# Mutating a minibinder against a Nesterenkonia regulator

The target is a winged helix-turn-helix transcriptional regulator from Nesterenkonia.

Target sequence: MSIRMNKLAEESGLARASELLARPWTLLIIDQLSKGPLRFTEIATSLKGISTNLLTERLRMMVAHDIARRAPGIPVSSYELTERGRSVLPALEMLRQWGEELPA

Starting binder sequence: DYEKKFENVNPKNEESLEKFGEVVLEIFQKKVKESGGNDIEGLEKIRKALDKKIDQLMEKVTDKTSKEYAILMDIRYFGILFLEEIKARQ

Computed backbone of the complex, before any changes:
Amino acid sequence: MSIRMNKLAEESGLARASELLARPWTLLIIDQLSKGPLRFTEIATSLKGISTNLLTERLRMMVAHDIARRAPGIPVSSYELTERGRSVLPALEMLRQWGEELPA
Amino acid sequence: DYEKKFENVNPKNEESLEKFGEVVLEIFQKKVKESGGNDIEGLEKIRKALDKKIDQLMEKVTDKTSKEYAILMDIRYFGILFLEEIKARQ
Repeated sequence: MSIRMNKLAEESGLARASELLARPWTLLIIDQLSKGPLRFTEIATSLKGISTNLLTERLRMMVAHDIARRAPGIPVSSYELTERGRSVLPALEMLRQWGEELPA
Repeated sequence: DYEKKFENVNPKNEESLEKFGEVVLEIFQKKVKESGGNDIEGLEKIRKALDKKIDQLMEKVTDKTSKEYAILMDIRYFGILFLEEIKARQ
């Protein structure tokens, strides 16, 4: 079975998405921001166990890849999902439902 | 002189701290506009001055669960992440 150029691009896209989204906490941060803009400390509080160093690194990555941004018109410390970040939400919802059905 | 704009902040007053955050944003935005985003060293000096001021203010806020402490942390991490955003655009 030969691999077509379109299939290689699709597999590359999943690999690229995995490199960004499969890191610990990243999908959970996206989930929290989906509910509205949050300050740095509000994100940290909502995600029990995340260190401020790790949250900083994840937000930096998300900003660099246009997944999140500083919320416009809101004072200095709030972050929100970009349109690209919001485009992940359908996949995140499927993963949430899959995870909720796992055996205890 | 941005250091003078860091003066007269009451760390025990939530409104004063939120206004401080607005001043910090304005200072960073003005610096980016004046330099076209090309003066990373100048932005780093402002960020370091901000860190120093945040440390001083936090010494006066003993309840680390307070909104005042949270706002100070939010402003600190704003400065860190703002500079990283500008560096990524270079």

All structures here are computed rather than measured, so every effect on binding is a prediction.

## Step 1: Tyr77Trp

Is Tyr77Trp likely to make the binder stickier toward the target?

Prediction: No, likely far less sticky. Tyr77, in the binder's fourth helix, packs against target Phe40 and Thr52 and hydrogen-bonds to Thr52. Tryptophan keeps that packing and reaches target Thr56, but loses the hydrogen bond. Binder Ala70 also leaves target Thr41, suggesting that the larger ring shifts the helix. The starting design remains the current lead.

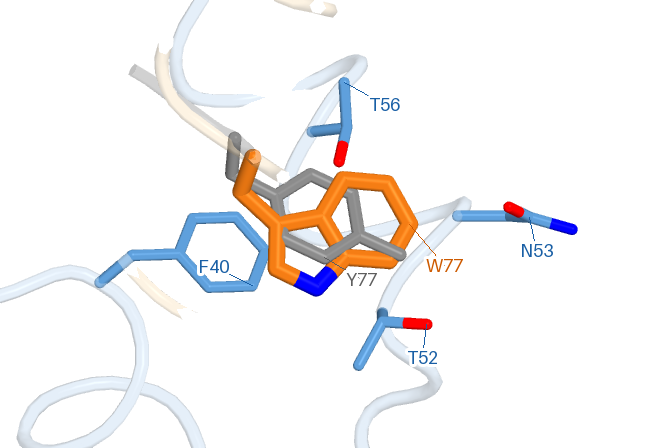
Tyr77Trp beside target Phe40, Thr52 and Thr56, with the old side chain gray, the new one orange and target residues blue. Only one of the repeated predictions is pictured each time, with dashes for its possible hydrogen bonds; the description keeps to bonds found in a majority of the models.

## Step 2: Asp74Glu

Is the Asp74Glu variant a predicted improvement over the current lead for binding the target?

Prediction: No, it is a large setback. Asp74, also in helix 4, forms a salt bridge with target Arg39 and hydrogen-bonds to the side chain and backbone of Thr41. Glutamate yields no reliable model of the complex. Since the charge is unchanged, the extra length probably misplaces the carboxylate.

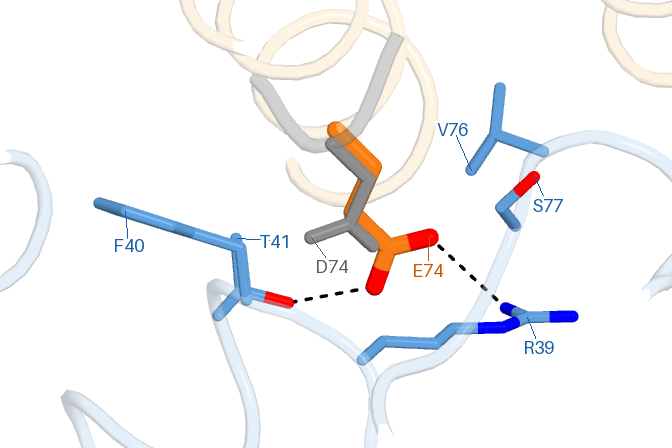
Asp74Glu near target Arg39, Phe40 and Thr41.

## Step 3: Phe78Gln

In terms of predicted binding, is Phe78Gln an improvement or a regression?

Prediction: A regression. The binder's Phe78, in helix 4, rests against target Arg70 and Val76. Glutamine trades these contacts for hydrogen bonds to target Ser77, which apparently do not make up for the ring's broad nonpolar surface.

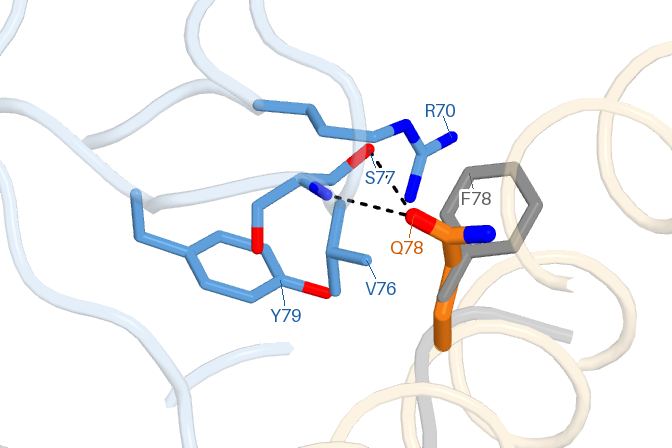
Phe78Gln near target Arg70, Val76 and Ser77.

## Step 4: Glu18Phe, Tyr77Glu and Glu85Asp

Is the variant with Glu18Phe, Tyr77Glu and Glu85Asp expected to retain less affinity than the current lead?

Prediction: Yes, much less, and its placement on the target is uncertain. It removes the charge that pairs binder Glu18, in helix 2, with target Arg39, puts an acid where Tyr77 meets target Phe40, and shortens binder Glu85, the partner of target Arg70. No single mutation can be blamed.

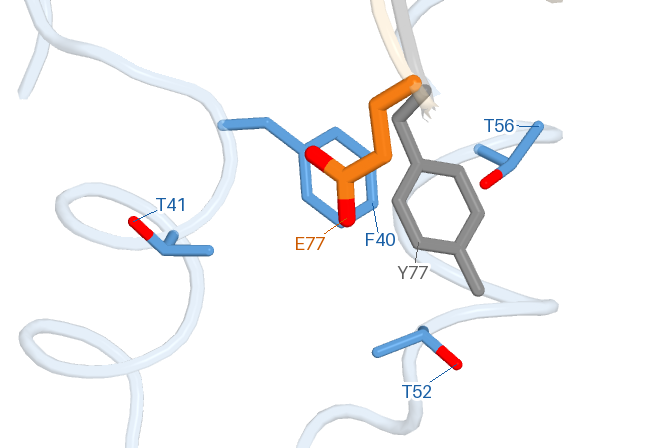
Tyr77Glu laid onto the earlier design's pose, near target Phe40 and Thr52.

## Step 5: Asp74Phe

What is the predicted effect of Asp74Phe on the binder's affinity?

Prediction: Affinity falls sharply. No dependable pose emerges. Phenylalanine can neither pair with target Arg39 nor accept hydrogen bonds from Thr41 as aspartate does, and its bulk probably suits this polar site poorly.

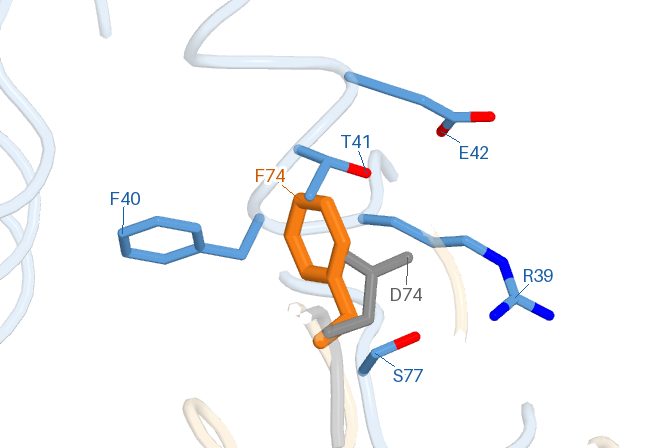
Asp74Phe laid onto the earlier design's pose, near target Arg39 and Thr41.

## Step 6: Leu25Ala

Is Leu25Ala likely to make the binder stickier?

Prediction: No, likely about the same. Leu25, in the binder's helix 2, leans on target Val76. Alanine touches neighboring Pro75 instead, while binder Ile75 picks up Val76, so the leucine seems dispensable. The mutation is not kept.

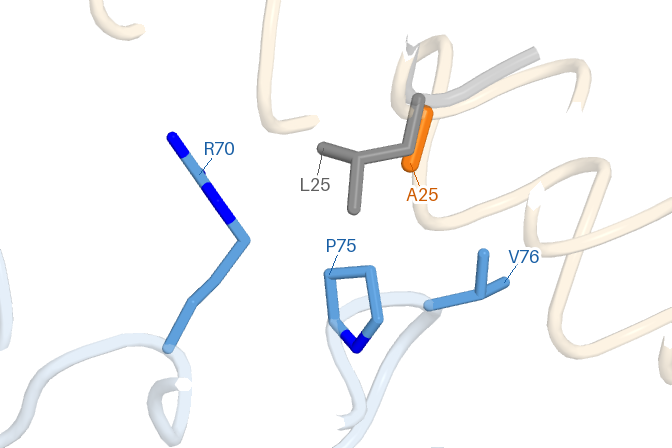
Leu25Ala near target Pro75 and Val76.

## Step 7: Leu25Ile, Asp74Asn and Glu85Asp

Is the variant with Leu25Ile, Asp74Asn and Glu85Asp a predicted improvement over the current lead?

Prediction: No, it is far worse, with no trustworthy pose. Asparagine lacks the charge that Asp74 offers target Arg39, Asp85 has less reach toward target Arg70, and Ile25 changes the shape facing target Val76. Earlier steps make position 74 a suspect, but this one does not isolate it.

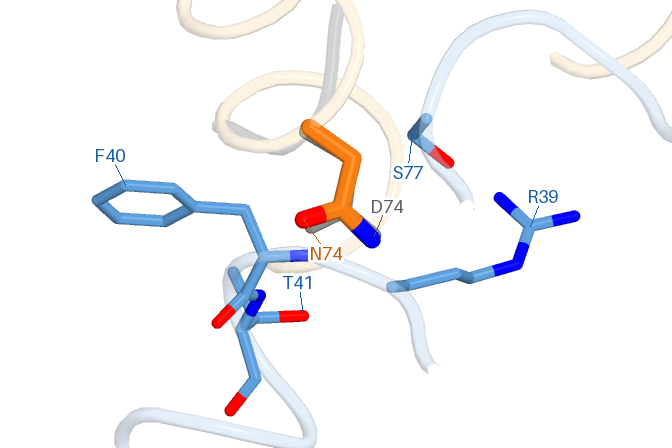
Asp74Asn laid onto the earlier design's pose, near target Arg39 and Thr41.

## Step 8: Tyr77Leu, Ile80Val and Phe82Asn

For predicted binding, are Tyr77Leu, Ile80Val and Phe82Asn together an improvement or a regression?

Prediction: A large regression. The complex cannot be modeled with confidence. Helix 4 loses the Tyr77 ring against target Phe40 and Thr52 and the Phe82 ring against target Arg70, while Ile80, which only grazes target Thr56, shrinks. Their separate effects are unknown.

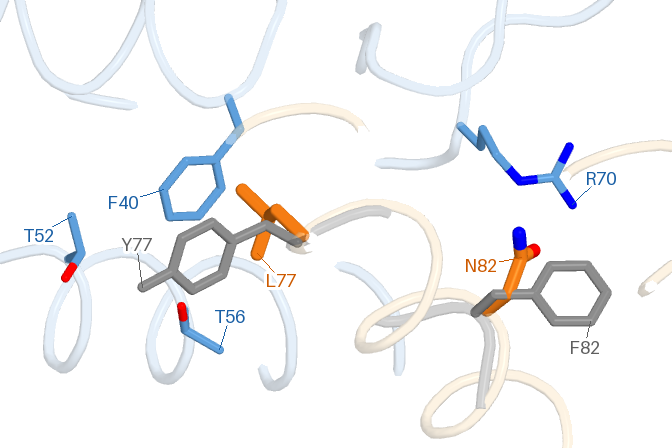
Tyr77Leu and Phe82Asn laid onto the earlier design's pose, near target Phe40, Thr52 and Arg70.

## Step 9: Asp74His

Is the Asp74His variant expected to retain less affinity than the current lead?

Prediction: Yes, far less, again without a reliable pose. Histidine can form hydrogen bonds, but it is larger than aspartate and brings no negative charge to target Arg39. The site appears to need both the size and the charge of aspartate.

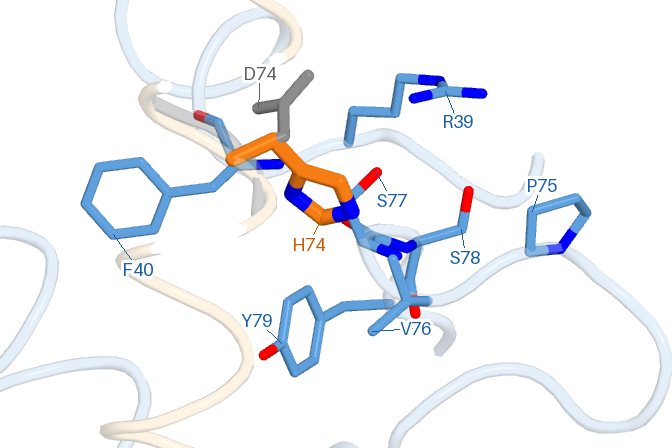
Asp74His laid onto the earlier design's pose, near target Arg39, Phe40 and Ser77.

## Step 10: Glu85Lys

How does Glu85Lys affect predicted affinity?

Prediction: Affinity drops steeply. Glu85, late in the binder's helix 4, lies against target Val63 and forms a salt bridge with Arg70. With lysine, no convincing pose is found, plausibly because repulsion replaces attraction.

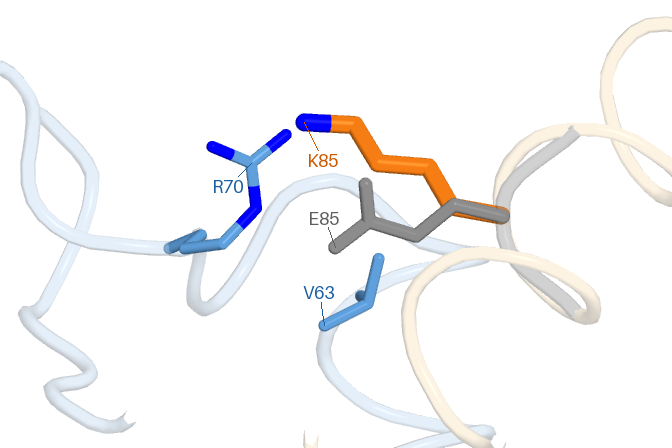
Glu85Lys laid onto the earlier design's pose, near target Val63 and Arg70.

## Step 11: Tyr77Lys

Is Tyr77Lys likely to make the binder stickier?

Prediction: No, likely much less sticky. The binder's placement becomes uncertain. A flexible, charged chain replaces the ring that meets target Phe40 and Thr52, and burying a charge beside Phe40 is probably costly.

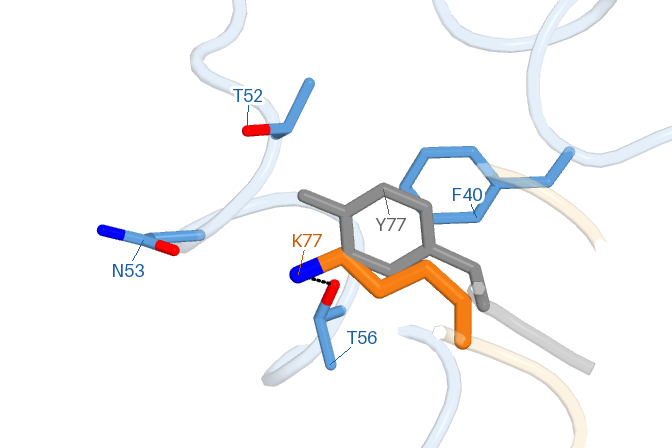
Tyr77Lys near target Phe40, Thr52 and Thr56.

## Step 12: Ile80Glu

Is the Ile80Glu variant a predicted improvement over the current lead?

Prediction: No, it is a setback. Both side chains only brush target Thr56, though binder Leu25 loses its contact with target Val76. These contacts do not readily explain the decline. The starting design still leads.

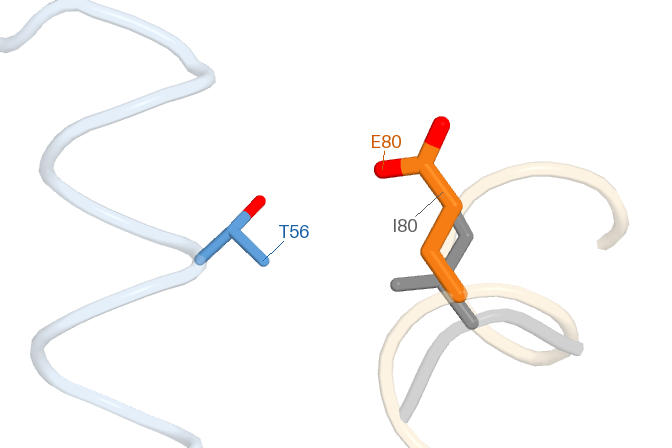
Ile80Glu near target Thr56.

## Step 13: Gln29Glu

In terms of predicted binding, is Gln29Glu an improvement or a regression?

Prediction: An improvement. Gln29, in the binder's helix 2, lies just within reach of target Arg70. Glutamate makes no lasting contact, so longer-range attraction to that arginine is only a possible explanation.

Elsewhere, binder Glu18 trades its salt bridge with target Arg39 for packing on Ile74, binder Ile71 and Asp74 meet target Pro75, and binder Leu25 eases away from target Val76. This variant becomes the current lead.

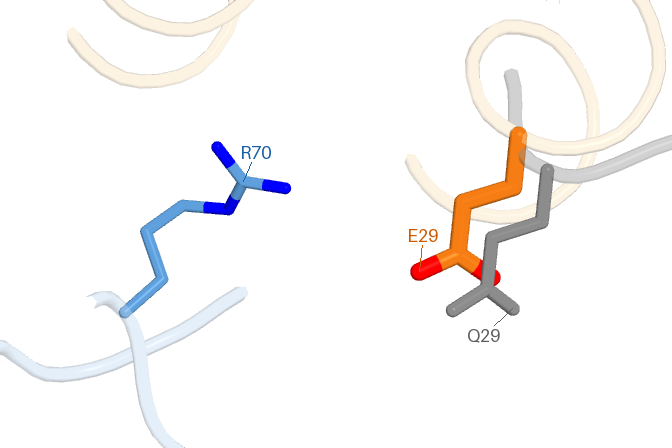
Gln29Glu near target Arg70.

## Step 14: Ala70Lys

Is the Ala70Lys variant expected to retain less affinity than the current lead?

Prediction: Yes, it retains less. Lysine at this helix 4 position touches target Thr41, as alanine does. However, the binder's new contacts with target Ile74 and Pro75 disappear, and its Glu18 returns to target Arg39. The long, positive side chain may nudge the binder away from that loop.

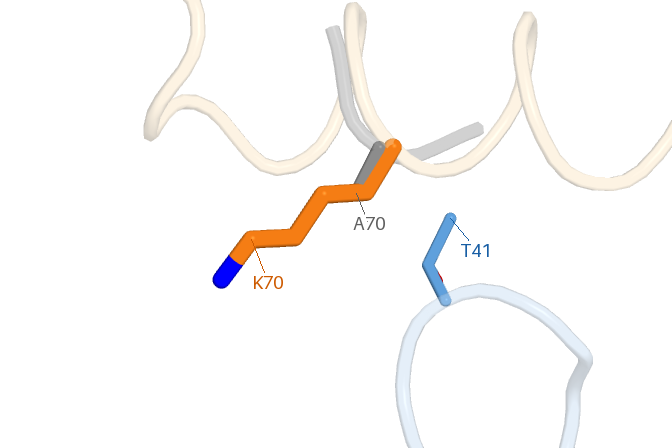
Ala70Lys beside target Thr41.

## Step 15: Tyr77Val

What is the predicted effect of Tyr77Val on affinity?

Prediction: No discernible effect. Valine keeps the contact with target Phe40 but loses Thr52, and the binder's packing on target Ile74 and Pro75 also goes. Possibly in compensation, binder Met73 meets target Phe40, and binder Glu18 and Glu29 form salt bridges with target Arg39 and Arg70. Tyrosine stays, but its hydrogen bond appears nonessential in this lead.

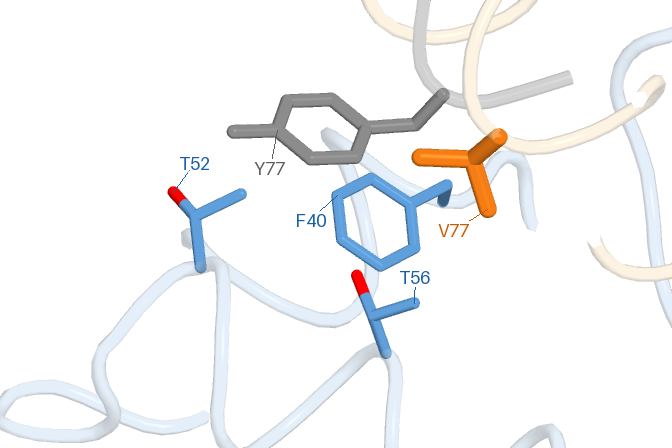
Tyr77Val near target Phe40, Thr52 and Thr56.

## Step 16: Leu25Glu

Is Leu25Glu likely to make the binder stickier?

Prediction: Yes, likely stickier. In the current lead, Leu25 hardly reaches target Val76. Glutamate packs against Val76 and Ser77 and hydrogen-bonds to the serine's side chain and backbone. This loop seems to reward a hydrogen-bond acceptor, which neither leucine nor alanine provides. Leu25Glu joins Gln29Glu in the current lead.

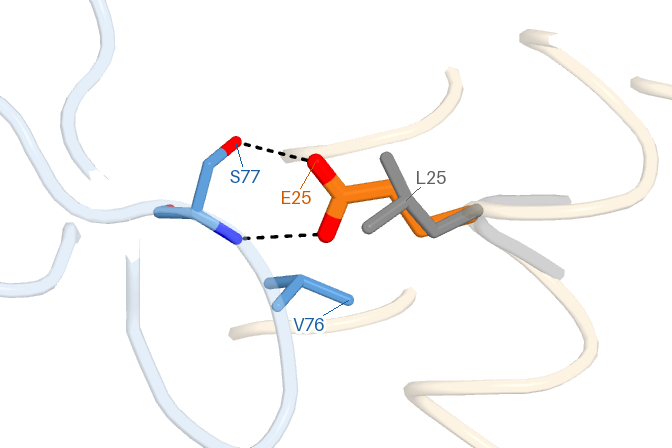
Leu25Glu beside target Val76 and Ser77.

## Step 17: Gln56Glu

Is the Gln56Glu variant a predicted improvement over the current lead?

Prediction: No, it is on par. Neither residue at this position in the binder's helix 3 has a steady contact with the target, so the added charge probably has nothing to pair with. It is not kept.

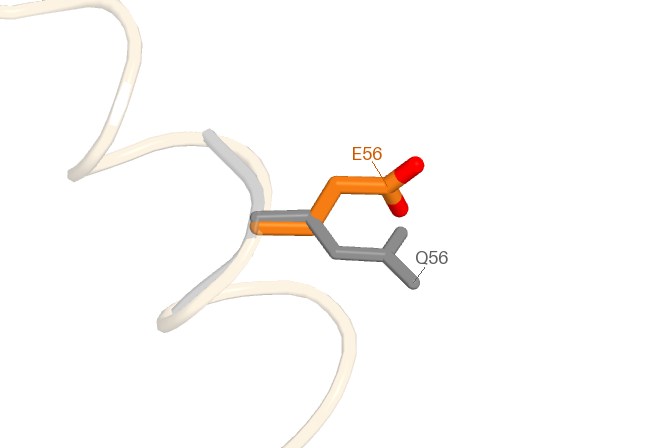
Gln56Glu, with no target residue close enough to draw.

## Step 18: Lys5Tyr, Glu26Lys and Arg47Lys

For predicted binding, are Lys5Tyr, Glu26Lys and Arg47Lys together an improvement or a regression?

Prediction: Neither; the variant performs on par. These positions, in binder helices 1, 2 and 3 respectively, make no lasting target contact before or after. The current lead is unchanged.

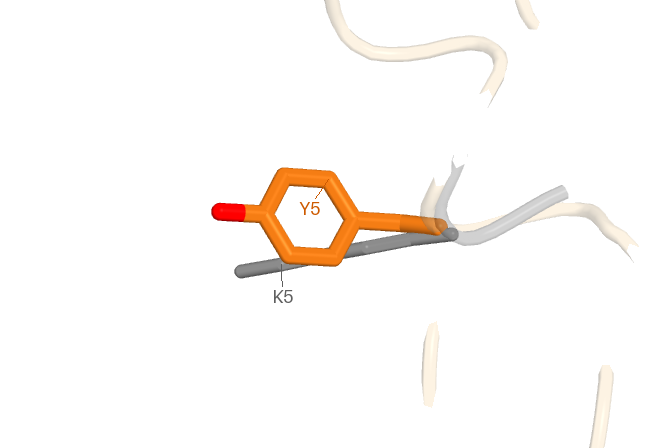
Lys5Tyr, with no target residue close enough to draw.

## Step 19: Glu26Lys, Glu59Pro and Ile71Phe

Is the variant with Glu26Lys, Glu59Pro and Ile71Phe expected to retain less affinity than the current lead?

Prediction: No, it holds more. Ile71, in the binder's helix 4, touches only target Pro75, whereas phenylalanine spreads across Arg39, Ile74 and Pro75. Binder positions 26 and 59 have no steady target contact. Meanwhile, binder Glu22 loses a backbone hydrogen bond to target Pro75, and binder Glu25 leaves target Val76. The ring's wider packing is a plausible cause of the gain, but it is not tested alone. All three mutations are kept.

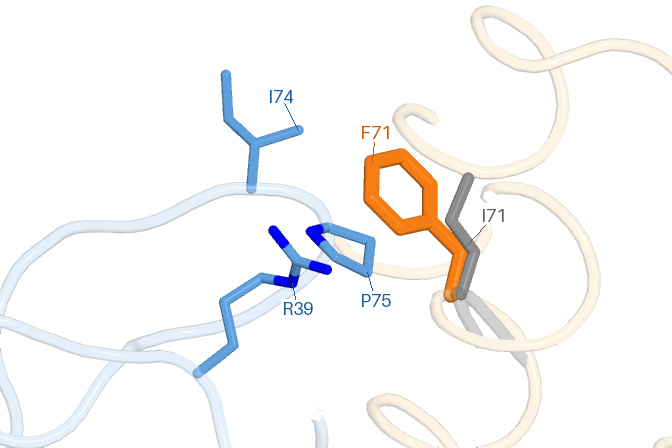
Ile71Phe beside target Arg39, Ile74 and Pro75.

## The final design

The best design overall carries Leu25Glu, Glu26Lys, Gln29Glu, Glu59Pro and Ile71Phe. It is predicted to bind far better than the starting design, and its interface is modeled with confidence.

Final binder sequence: DYEKKFENVNPKNEESLEKFGEVVEKIFEKKVKESGGNDIEGLEKIRKALDKKIDQLMPKVTDKTSKEYAFLMDIRYFGILFLEEIKARQ

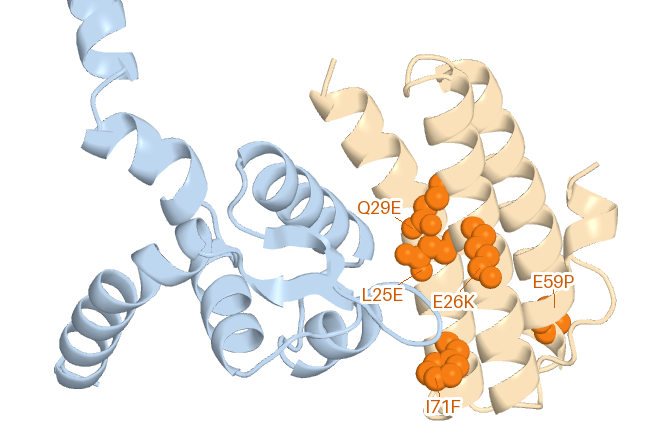
The final complex, with the target pale blue, the binder pale orange and side chains that differ from the start as orange spheres.

## What this target wants from a binder

The predictions favor an interface carried by the binder's helix 4, with precisely placed acids. Asp74 pairs with target Arg39 and hydrogen-bonds to Thr41 and the Phe40 backbone, while Glu85 pairs with target Arg70. Helix 2 helps through Glu25, which hydrogen-bonds to target Ser77, and Glu29, whose benefit seems indirect.

Around these acids, the models favor nonpolar packing: a small Ala70 against target Thr41, Phe78 against target Arg70 and Val76, and tyrosine or valine at 77 against target Phe40. Phe71 covers target Ile74 and Pro75, though its own contribution is unproven. Binder Leu81 nestles among target Phe40, Thr56, Leu59, Arg60 and Tyr79, and binder Glu84 rests on target Arg60, but neither is varied here.

The predictions argue against replacing the binder's Asp74, even with glutamate, and against lysine at 70, 77 or 85, tryptophan at 77, glutamine at 78 and glutamate at 80.